Tuning a nanobody against a Paenibacillus acyl carrier protein

The starting design was a 126-residue nanobody that sat against an acyl carrier protein from Paenibacillus, using CDR3, CDR2 and one face of its framework.

Target sequence: MTEEQVKEKLRAIISEAIEIDEFDDNDEFIRDLGVDSMMTIEIVSRIEKAFKVTIPENSLSEFRDLQHTSRAMSIILKQHELVK

Starting nanobody: DVQLVESGGGLVQAGGSLRVSCAASGRTESTDAFGWFRQAPGKEREFVAAIKVSDGSTYYADSVKGRFTISRDSAKNTVYLQMNSLKPEDTAVYYCAALMLRYDEDGGHYVIKMYWGQGTQVTVSS

Structure prediction before any mutation:
């Protein structure tokens, strides 16, 4: 998948979970979009299911907005592909 | 800096019940939510249930709603998952998770911290 394809797949997951249809790539999930602990759990779970990977604990620190999350996920997917 | 230890897993017949426990220790005061996830062989890890620390509200995956109950004993720092009407499809390693949303003053943004236990095996025979 390209990073843009990853971003748009992430946008769909996050948009549905937080019930906000439109947001900027740089809107922070917690500060700007009101994501709480329950939404975070749902988002992580949906991402792992959709991309068929386990998100490393260290990568979650990058999950602050769509832009950073897309970049982190692209790295995770490349790493996952290389180990297969 | 949260340590989680699951226990209570085992073998149970379909239609039966089982309770698994998660003992939390370490820096548990800033934990915002606890959750249960499960992973069957060859499948990705999936969400089962979560409980919010601040108000005790609970959330469930559709596949377990009405059959599983998450609860927390704050005095014991222990989270429970009561599993009723068990099906062979519920066979998995069950993981406890702790989630912390921490503001990073140096970075100026919130950071997601998620801690996982080692898991406890639940096997449901037909």
């Amino acid at each position: 998948m390209t990073e843009e394809q990853v971003k748009e797949k992430l946008r769909a997951i996050i948009s549905e979970a937080i019930e906000i249809d439109e947001f900027d790539d740089n809107d922070e999930f917690i500060r700007d979009l009101g994501v709480d602990s329950m939404m975070t759990i749902e988002i992580v779970s949906r991402i792992e299911k959709a991309f068929k990977v386990t998100i490393p604990e260290n990568s979650l620190s990058e999950f602050r907005d769509l832009q950073h999350t897309s970049r982190a996920m692209s790295i995770i997917l490349k790493q996952h592909e290389l180990v297969k | 800096d949260v340590q989680l230890v699951e226990s209570g897993g085992g073998l149970v017949q379909a239609g039966g019940s089982l309770r698994v426990s998660c003992a939390a220790s370490g820096r548990t005061e800033s934990t915002d939510a606890f959750g249960w996830f499960r992973q069957a062989p060859g499948k990705e890890r999936e969400f089962v249930a979560a409980i919010k620390v601040s108000d005790g509200s609970t959330y469930y995956a559709d596949s377990v709603k009405g059959r599983f109950t998450i609860s927390r004993d704050s005095a014991k720092n222990t989270v429970y998952l009561q599993m009723n009407s068990l099906k062979p499809e519920d066979t998995a390693v069950y993981y406890c998770a702790a989630l912390m949303l921490r503001y990073d003053e140096d970075g100026g943004h919130y950071v997601i911290k998620m801690y996982w236990g080692q898991g406890t095996q639940v096997t449901v025979s037909s």

Numbering is sequential along each chain and follows no antibody scheme. Structures and outcomes alike came from computation, with no laboratory measurement behind them.

In CDR3, L99 rested on target S37 and T40, L101 on target I30, D36 and S37, and I112 on target T40, L60 and F63. CDR2 gathered A50, K52 and Y59 around target M38, with K52 also forming a salt bridge to target D36. From the framework, F37 and F47 covered target I41, and R45 paired with target E48. Each mutant below was made from the running best and compared with it, and all substitutions were in the binder.

H109→W + I112→M + M114→Y was expected to reduce affinity greatly. H109 had hydrogen-bonded to target R64, while I112 and M114 shared target L60. The mutant had no reliable docking position, so crowding by the two large rings was only a possible explanation.

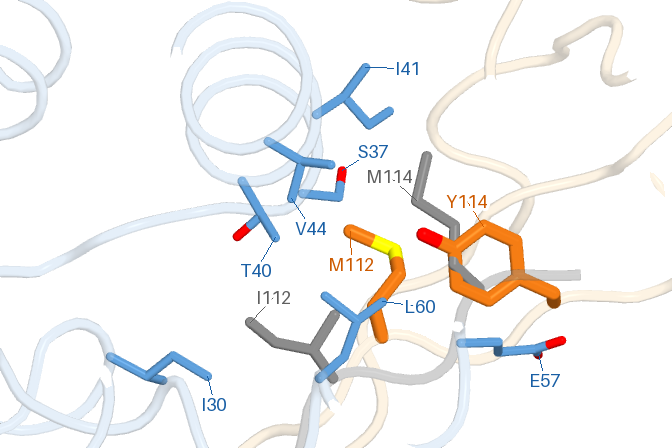
I112→M and M114→Y near target T40, V44 and L60, with old side chains in gray, new ones in orange and target residues in blue. These views use one predicted model apiece and draw its polar contacts as dashes; a bond that most other predictions lack is treated as absent in the text.

With Y59→D + L99→Y + Y110→Q + I112→F, predicted affinity fell sharply. D59 gave up contact with target M38 and put a negative charge near target E42. Y99 moved from target S37 and T40 onto I41, which binder F37 no longer covered, and F112 left target L60 and F63. Both charge repulsion and excess bulk may have contributed.

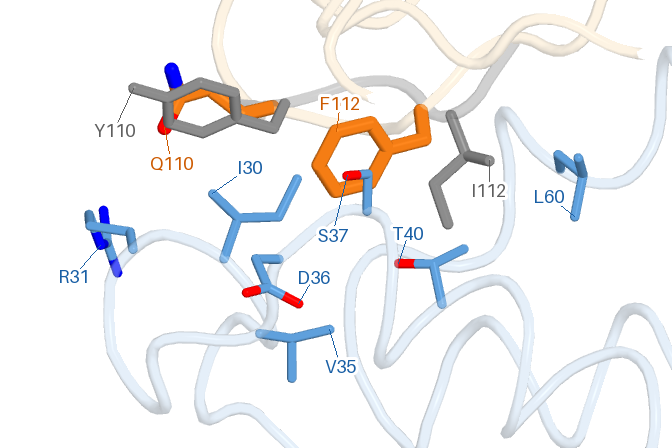
I112→F and Y110→Q with target I30, D36, S37 and T40.

I112→A left predicted binding about the same. Alanine only grazed target I30, T40 and L60, where isoleucine had lain against T40, L60 and F63. That larger hydrophobic contact apparently brought little net benefit, and the starting design remained the running best.

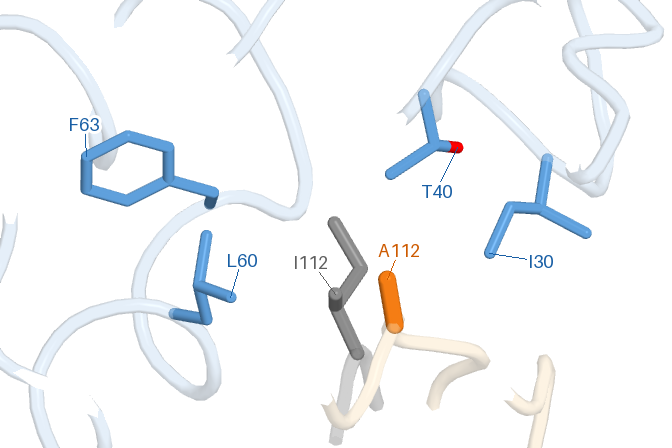
I112→A beside target I30, T40, L60 and F63.

Y115→R made no appreciable difference to predicted affinity. Both side chains merely brushed target E57. Arginine offered a complementary charge, but no salt bridge formed, and the substitution was not kept.

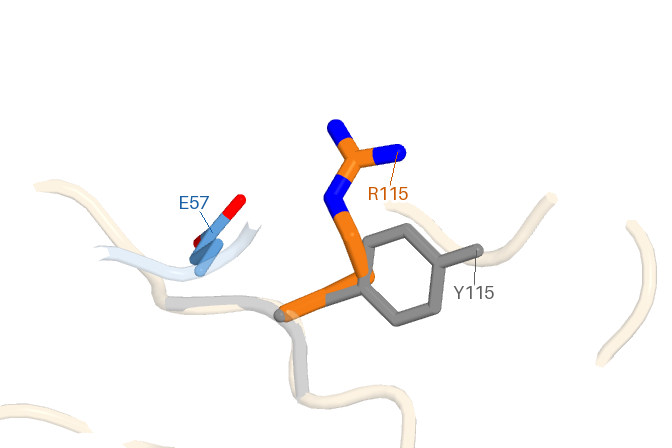
Y115→R beside target E57.

The L99→N mutant was expected to be a much weaker binder. Asparagine still touched target S37, reached I41 and hydrogen-bonded to T40, and further contacts appeared elsewhere. Since it is close to leucine in size, polarity was the likely problem: an amide must shed water to enter an interface, and a hydrogen bond may not repay that cost.

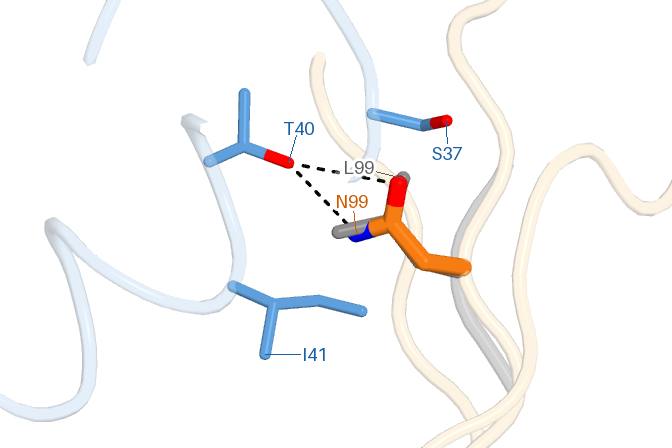
L99→N among target S37, T40 and I41.

For Y59→R + L101→N + Y115→V, predicted binding was weaker. R59 traded contact with target M38 for a salt bridge to target E42, and V115 stayed at the fringe. N101 kept target I30 but lost D36 and S37. Losing that leucine's coverage was a plausible cause, though it could not be separated from the other changes.

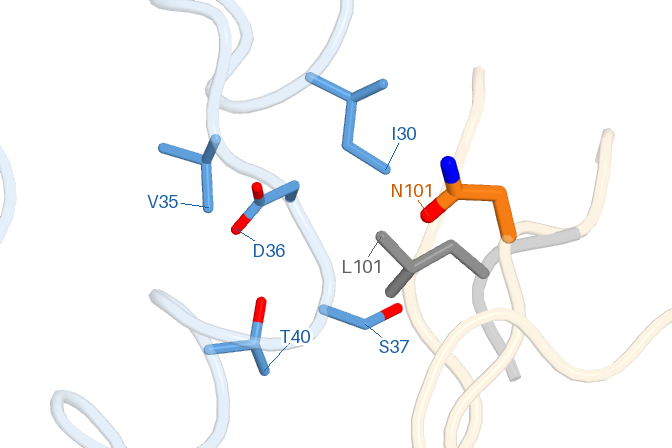
L101→N near target I30, D36 and S37.

L99→V was expected to enhance affinity, and this mutant became the running best. Valine retained target S37 and T40 and added I41, while binder M114 gained target V44. Set beside the asparagine result, this suggested a preference for a compact nonpolar side chain, perhaps because it let the neighbouring surfaces settle closer together.

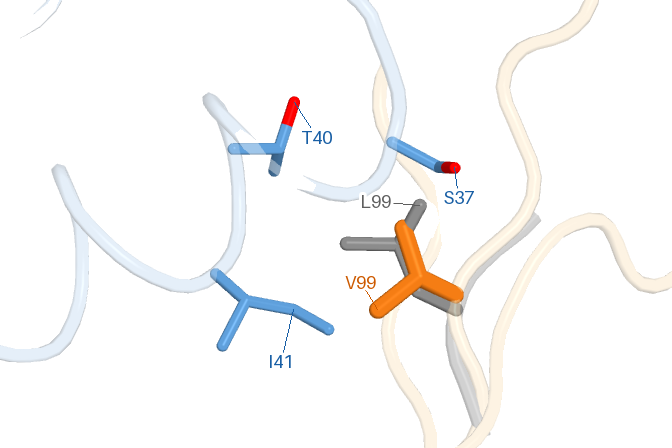
L99→V among target S37, T40 and I41.

After I51→K + K52→M + H109→D, predicted affinity fell. K51 made no lasting contact, and M52 stayed on target M38 without the salt bridge to target D36. D109 paired with target R64 but also approached target E28, a like charge. With all three substitutions altering charge, the loss could not be assigned to one.

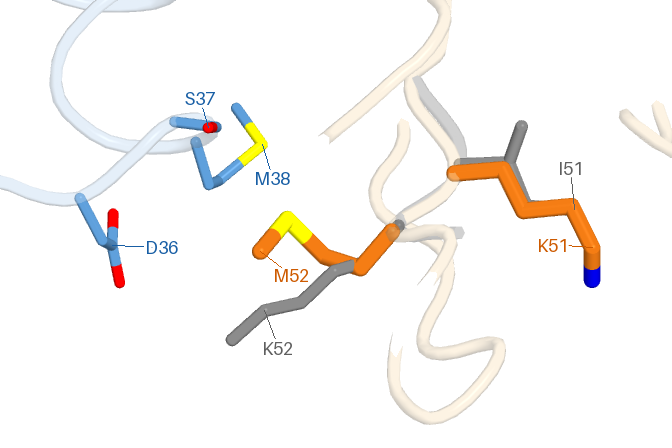
K52→M and I51→K with target D36, S37 and M38.

Y110→P was expected to reduce affinity. Proline touched target I30 and R31 as tyrosine had, but its neighbours shifted. H109 gained a hydrogen bond to target E28 and I112 traded target L60 for I30, while V99 lost target T40 and L101 lost target D36. Proline restricts the backbone, and the resulting loop shape may have fitted poorly with the side chains then around it.

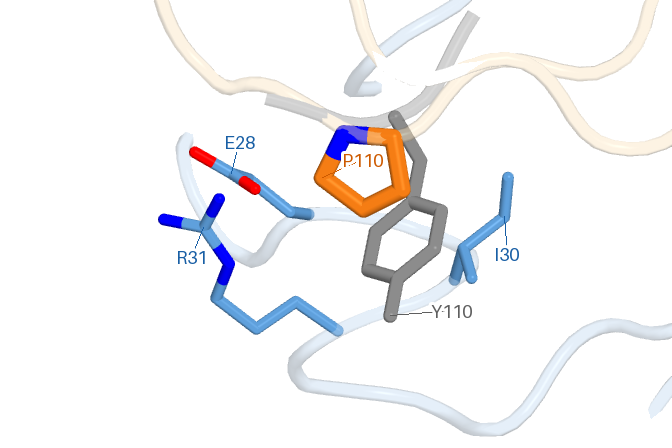
Y110→P beside target E28, I30 and R31.

D32→I + A33→S + I51→Y + Y59→H made predicted binding far weaker. The first three positions had only skimmed the target around S37 and M38, and Y59 had rested on M38. No dependable complex emerged, so contacts could not explain the result.

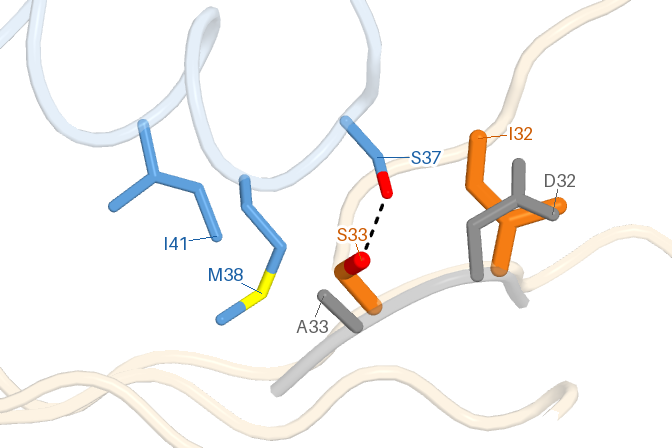
A33→S and D32→I near target S37, M38 and I41.

With A50→R + V99→L + I112→V, predicted affinity dropped steeply, and the binder's placement was uncertain. This mutant undid the helpful valine at 99 and put a long, charged side chain where alanine had met target M38. A poor fit for arginine there was plausible but unproven.

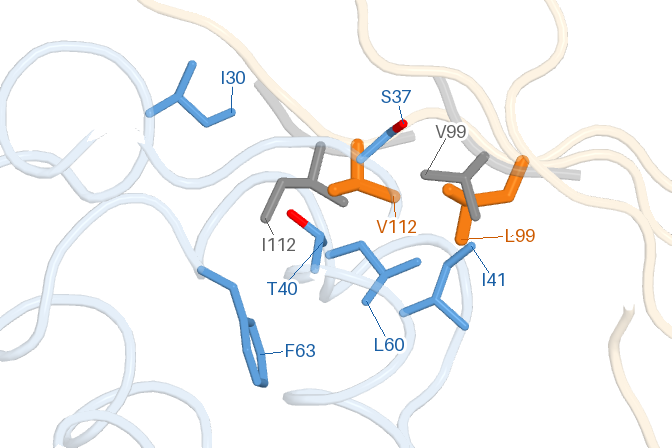
I112→V and V99→L with target S37, T40, I41 and L60.

L101→I left predicted affinity essentially unchanged and was not carried forward. Isoleucine held target I30 and D36 and added S37. Elsewhere, A50 reached target I41, and I112 exchanged target L60 for I30. Position 101 seemed to accept either branching pattern in a hydrophobic side chain of this size.

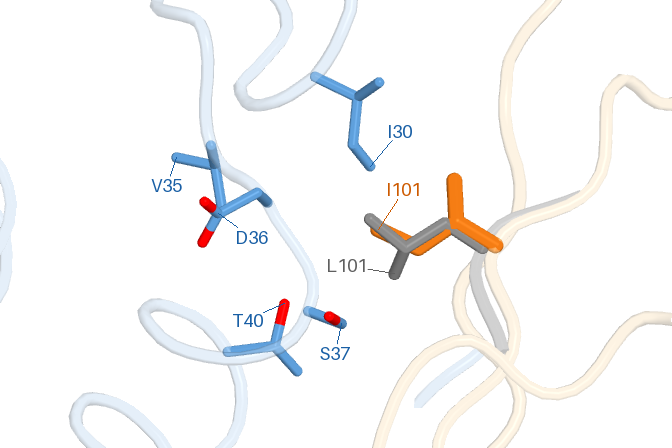
L101→I near target I30, D36 and S37.

The V99→S + L101→I + G108→A + Y110→R mutant was expected to be a far weaker binder. S99 hydrogen-bonded to the backbone of target S37 but lost T40. I101 and R110 each kept only target I30, and A108 had no stable contact. The result echoed the earlier cost of a polar residue at 99, although serine was not tested alone.

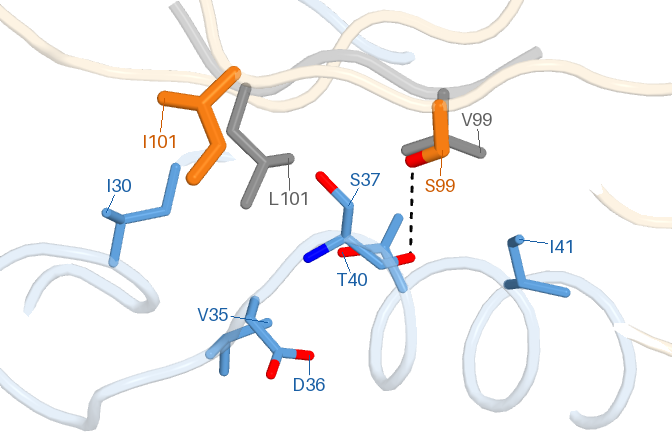
V99→S and L101→I with target I30, S37, T40 and I41.

With D32→N + K52→D + Y110→P + I112→A, predicted affinity rose, and all four joined V99 in the running best. N32 settled onto target S37, and D52 kept target M38 while giving up the salt bridge to target D36, which was evidently dispensable here. P110 stayed on target I30 and R31, and A112 kept target T40 but released L60. Nearby, A33 gained target S37, A50 gained target I41, and the G108 backbone hydrogen-bonded to target R31.

Proline at 110 had been unfavourable alone, and alanine at 112 had been neutral in the starting design. Perhaps the smaller residue gave the stiffened loop room to settle, or perhaps the changes at 32 and 52 outweighed a remaining cost. The gain could be credited only to the group.

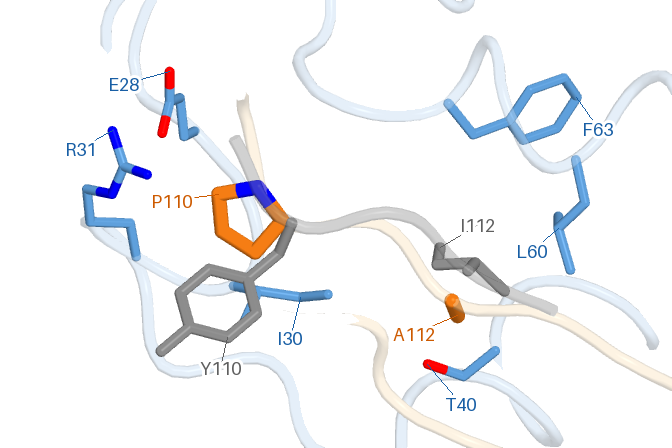
Y110→P and I112→A with target I30, R31, T40 and L60.

F34→S + G35→E + A50→G + G108→F was expected to reduce affinity severely, and no trustworthy arrangement of the two proteins resulted. F34 and G35 had bordered target I41, A50 had touched target M38 and I41, and G108 had supplied the backbone bond to target R31. A charge beside that hydrophobic patch, or disturbed loop shapes, could have been responsible.

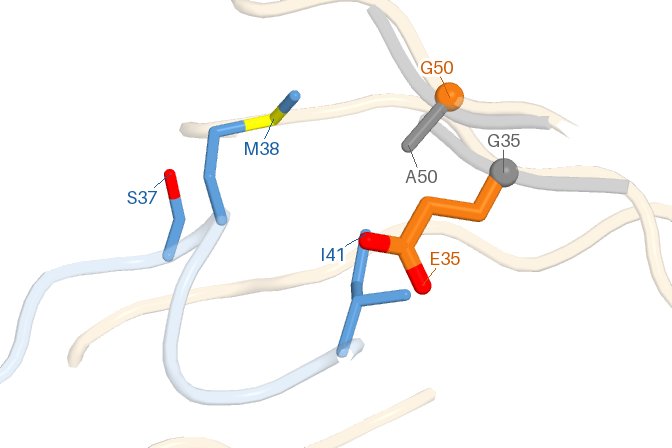
A50→G and G35→E near target S37, M38 and I41, with the mutant superimposed on the earlier design's pose.

For V99→S + L101→M + A112→Q, predicted binding was much weaker. Serine again lost target T40, and M101 moved from target D36 to I30. Q112 reached target I30, S37 and T40 and hydrogen-bonded to S37, as did binder N32. Once more, extra hydrogen bonds in this region did not appear to make up for a nonpolar fit.

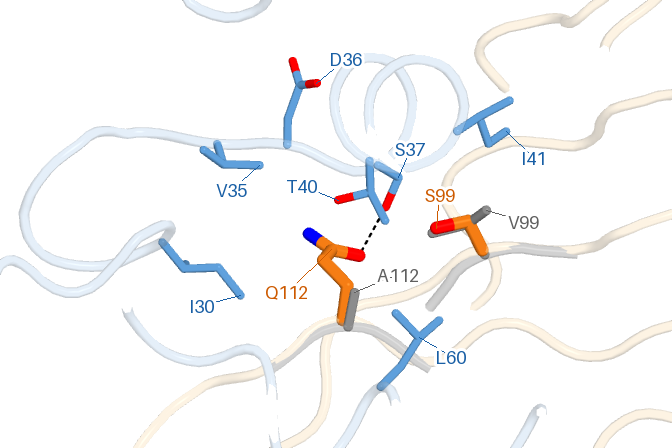
A112→Q and V99→S with target I30, S37, T40 and I41.

Y59→R + H109→Y + P110→L + A112→V brought a large fall in predicted affinity. R59 gained target M38 and a salt bridge to target E42, and V112 reached target L60. However, Y109 lost the hydrogen bonds that histidine had made to target E28 and R64, and L110 lost target R31. Contacts from binder E44, A50 and L101 to target K52, I41 and D36, respectively, also disappeared. These losses presumably outweighed the gains.

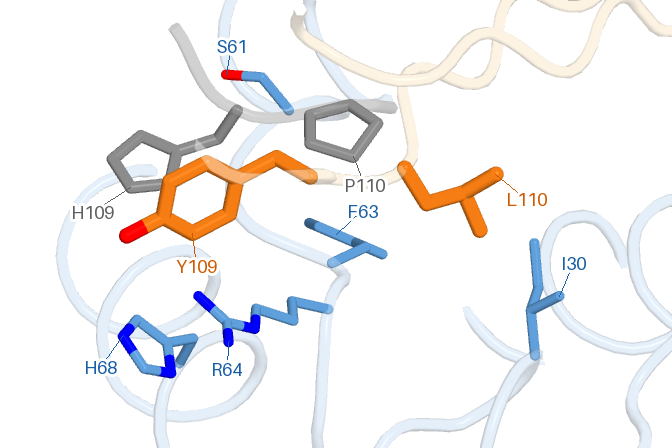
H109→Y and P110→L near target I30, S61 and R64, with the old binder superimposed on the new pose.

The G35→A + A50→N + Y115→K mutant was expected to be a stronger binder and became the running best. The added methyl group of A35 met target I41, N50 preserved contact with target M38 and I41, and L101 regained target S37. K115 lay against target E57 and formed the salt bridge that arginine had not made in the starting design. Better filling and charge pairing were both reasonable explanations, though neither was isolated.

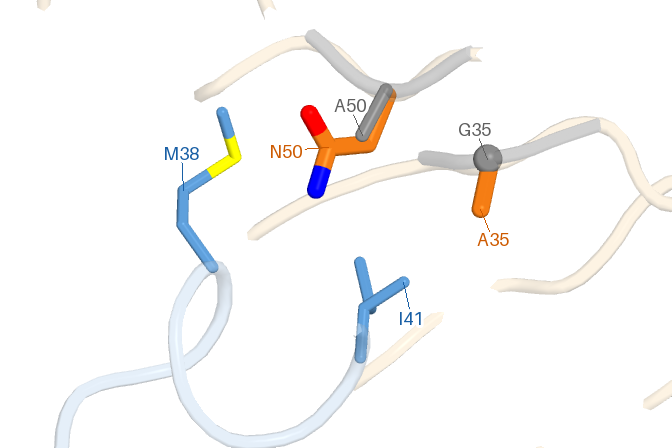
A50→N and G35→A beside target M38 and I41.

With A33→M + F34→Q + P110→L + K115→R, predicted affinity fell a long way. The substitutions replaced side chains that had met target S37, I30, R31 and E57, along with a phenylalanine that scarcely reached the target and may have supported the nanobody's fold. The mutant could not be placed with confidence, leaving the cause unresolved.

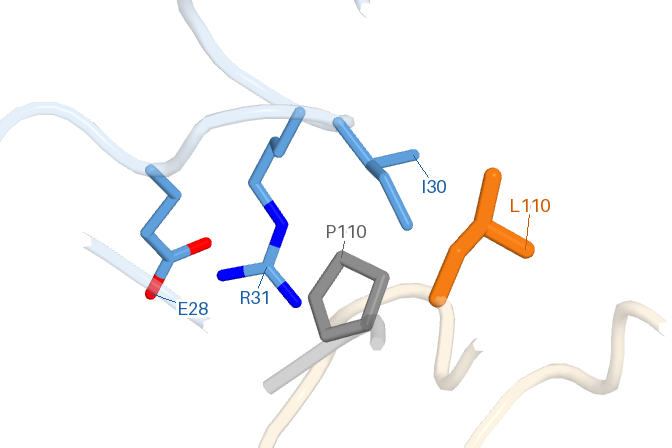
P110→L near target E28, I30 and R31, with the mutant superimposed on the earlier design's pose.

The best design overall carried D32→N + G35→A + A50→N + K52→D + L99→V + Y110→P + I112→A + Y115→K. Its predicted binding was far stronger than that of the starting design, and its interface was modelled with confidence.

Final nanobody: DVQLVESGGGLVQAGGSLRVSCAASGRTESTNAFAWFRQAPGKEREFVANIDVSDGSTYYADSVKGRFTISRDSAKNTVYLQMNSLKPEDTAVYYCAAVMLRYDEDGGHPVAKMKWGQGTQVTVSS

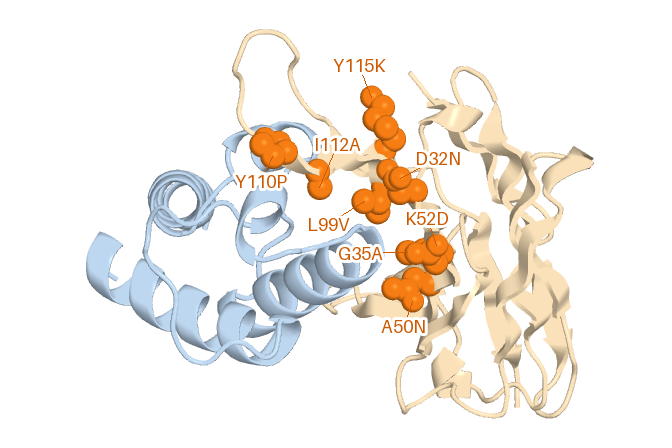
The whole final complex, with the target in pale blue, the binder in pale orange and side chains that differ from the start as orange spheres.

The predictions favoured a close, largely nonpolar fit over target S37, M38, T40 and I41. The clearest preference was for valine at binder position 99, the only substitution that helped alone. Around it, the best design had small alanines at 33, 35 and 112, aromatic F37 and F47 over target I41, and leucine at 101, where isoleucine also served. Short polar side chains at binder 50 and 52 were accommodated beside target M38.

Around that centre, the favoured design used specific polar partners: H109 with target E28 and R64, the G108 backbone with target R31, R45 with target E48, and K115 with target E57. M114 covered target V44 and L60. P110 lay on target I30 and R31, but was favoured only as part of a combination.

The predictions argued against a polar residue at binder 99 and, less directly because the evidence came from combined substitutions, against bulky or charged residues at 33, 35 and 50, large ones at 112, and replacing F34, Y59 or H109. A new hydrogen bond or salt bridge was generally not enough to raise predicted affinity when the surrounding fit was disturbed.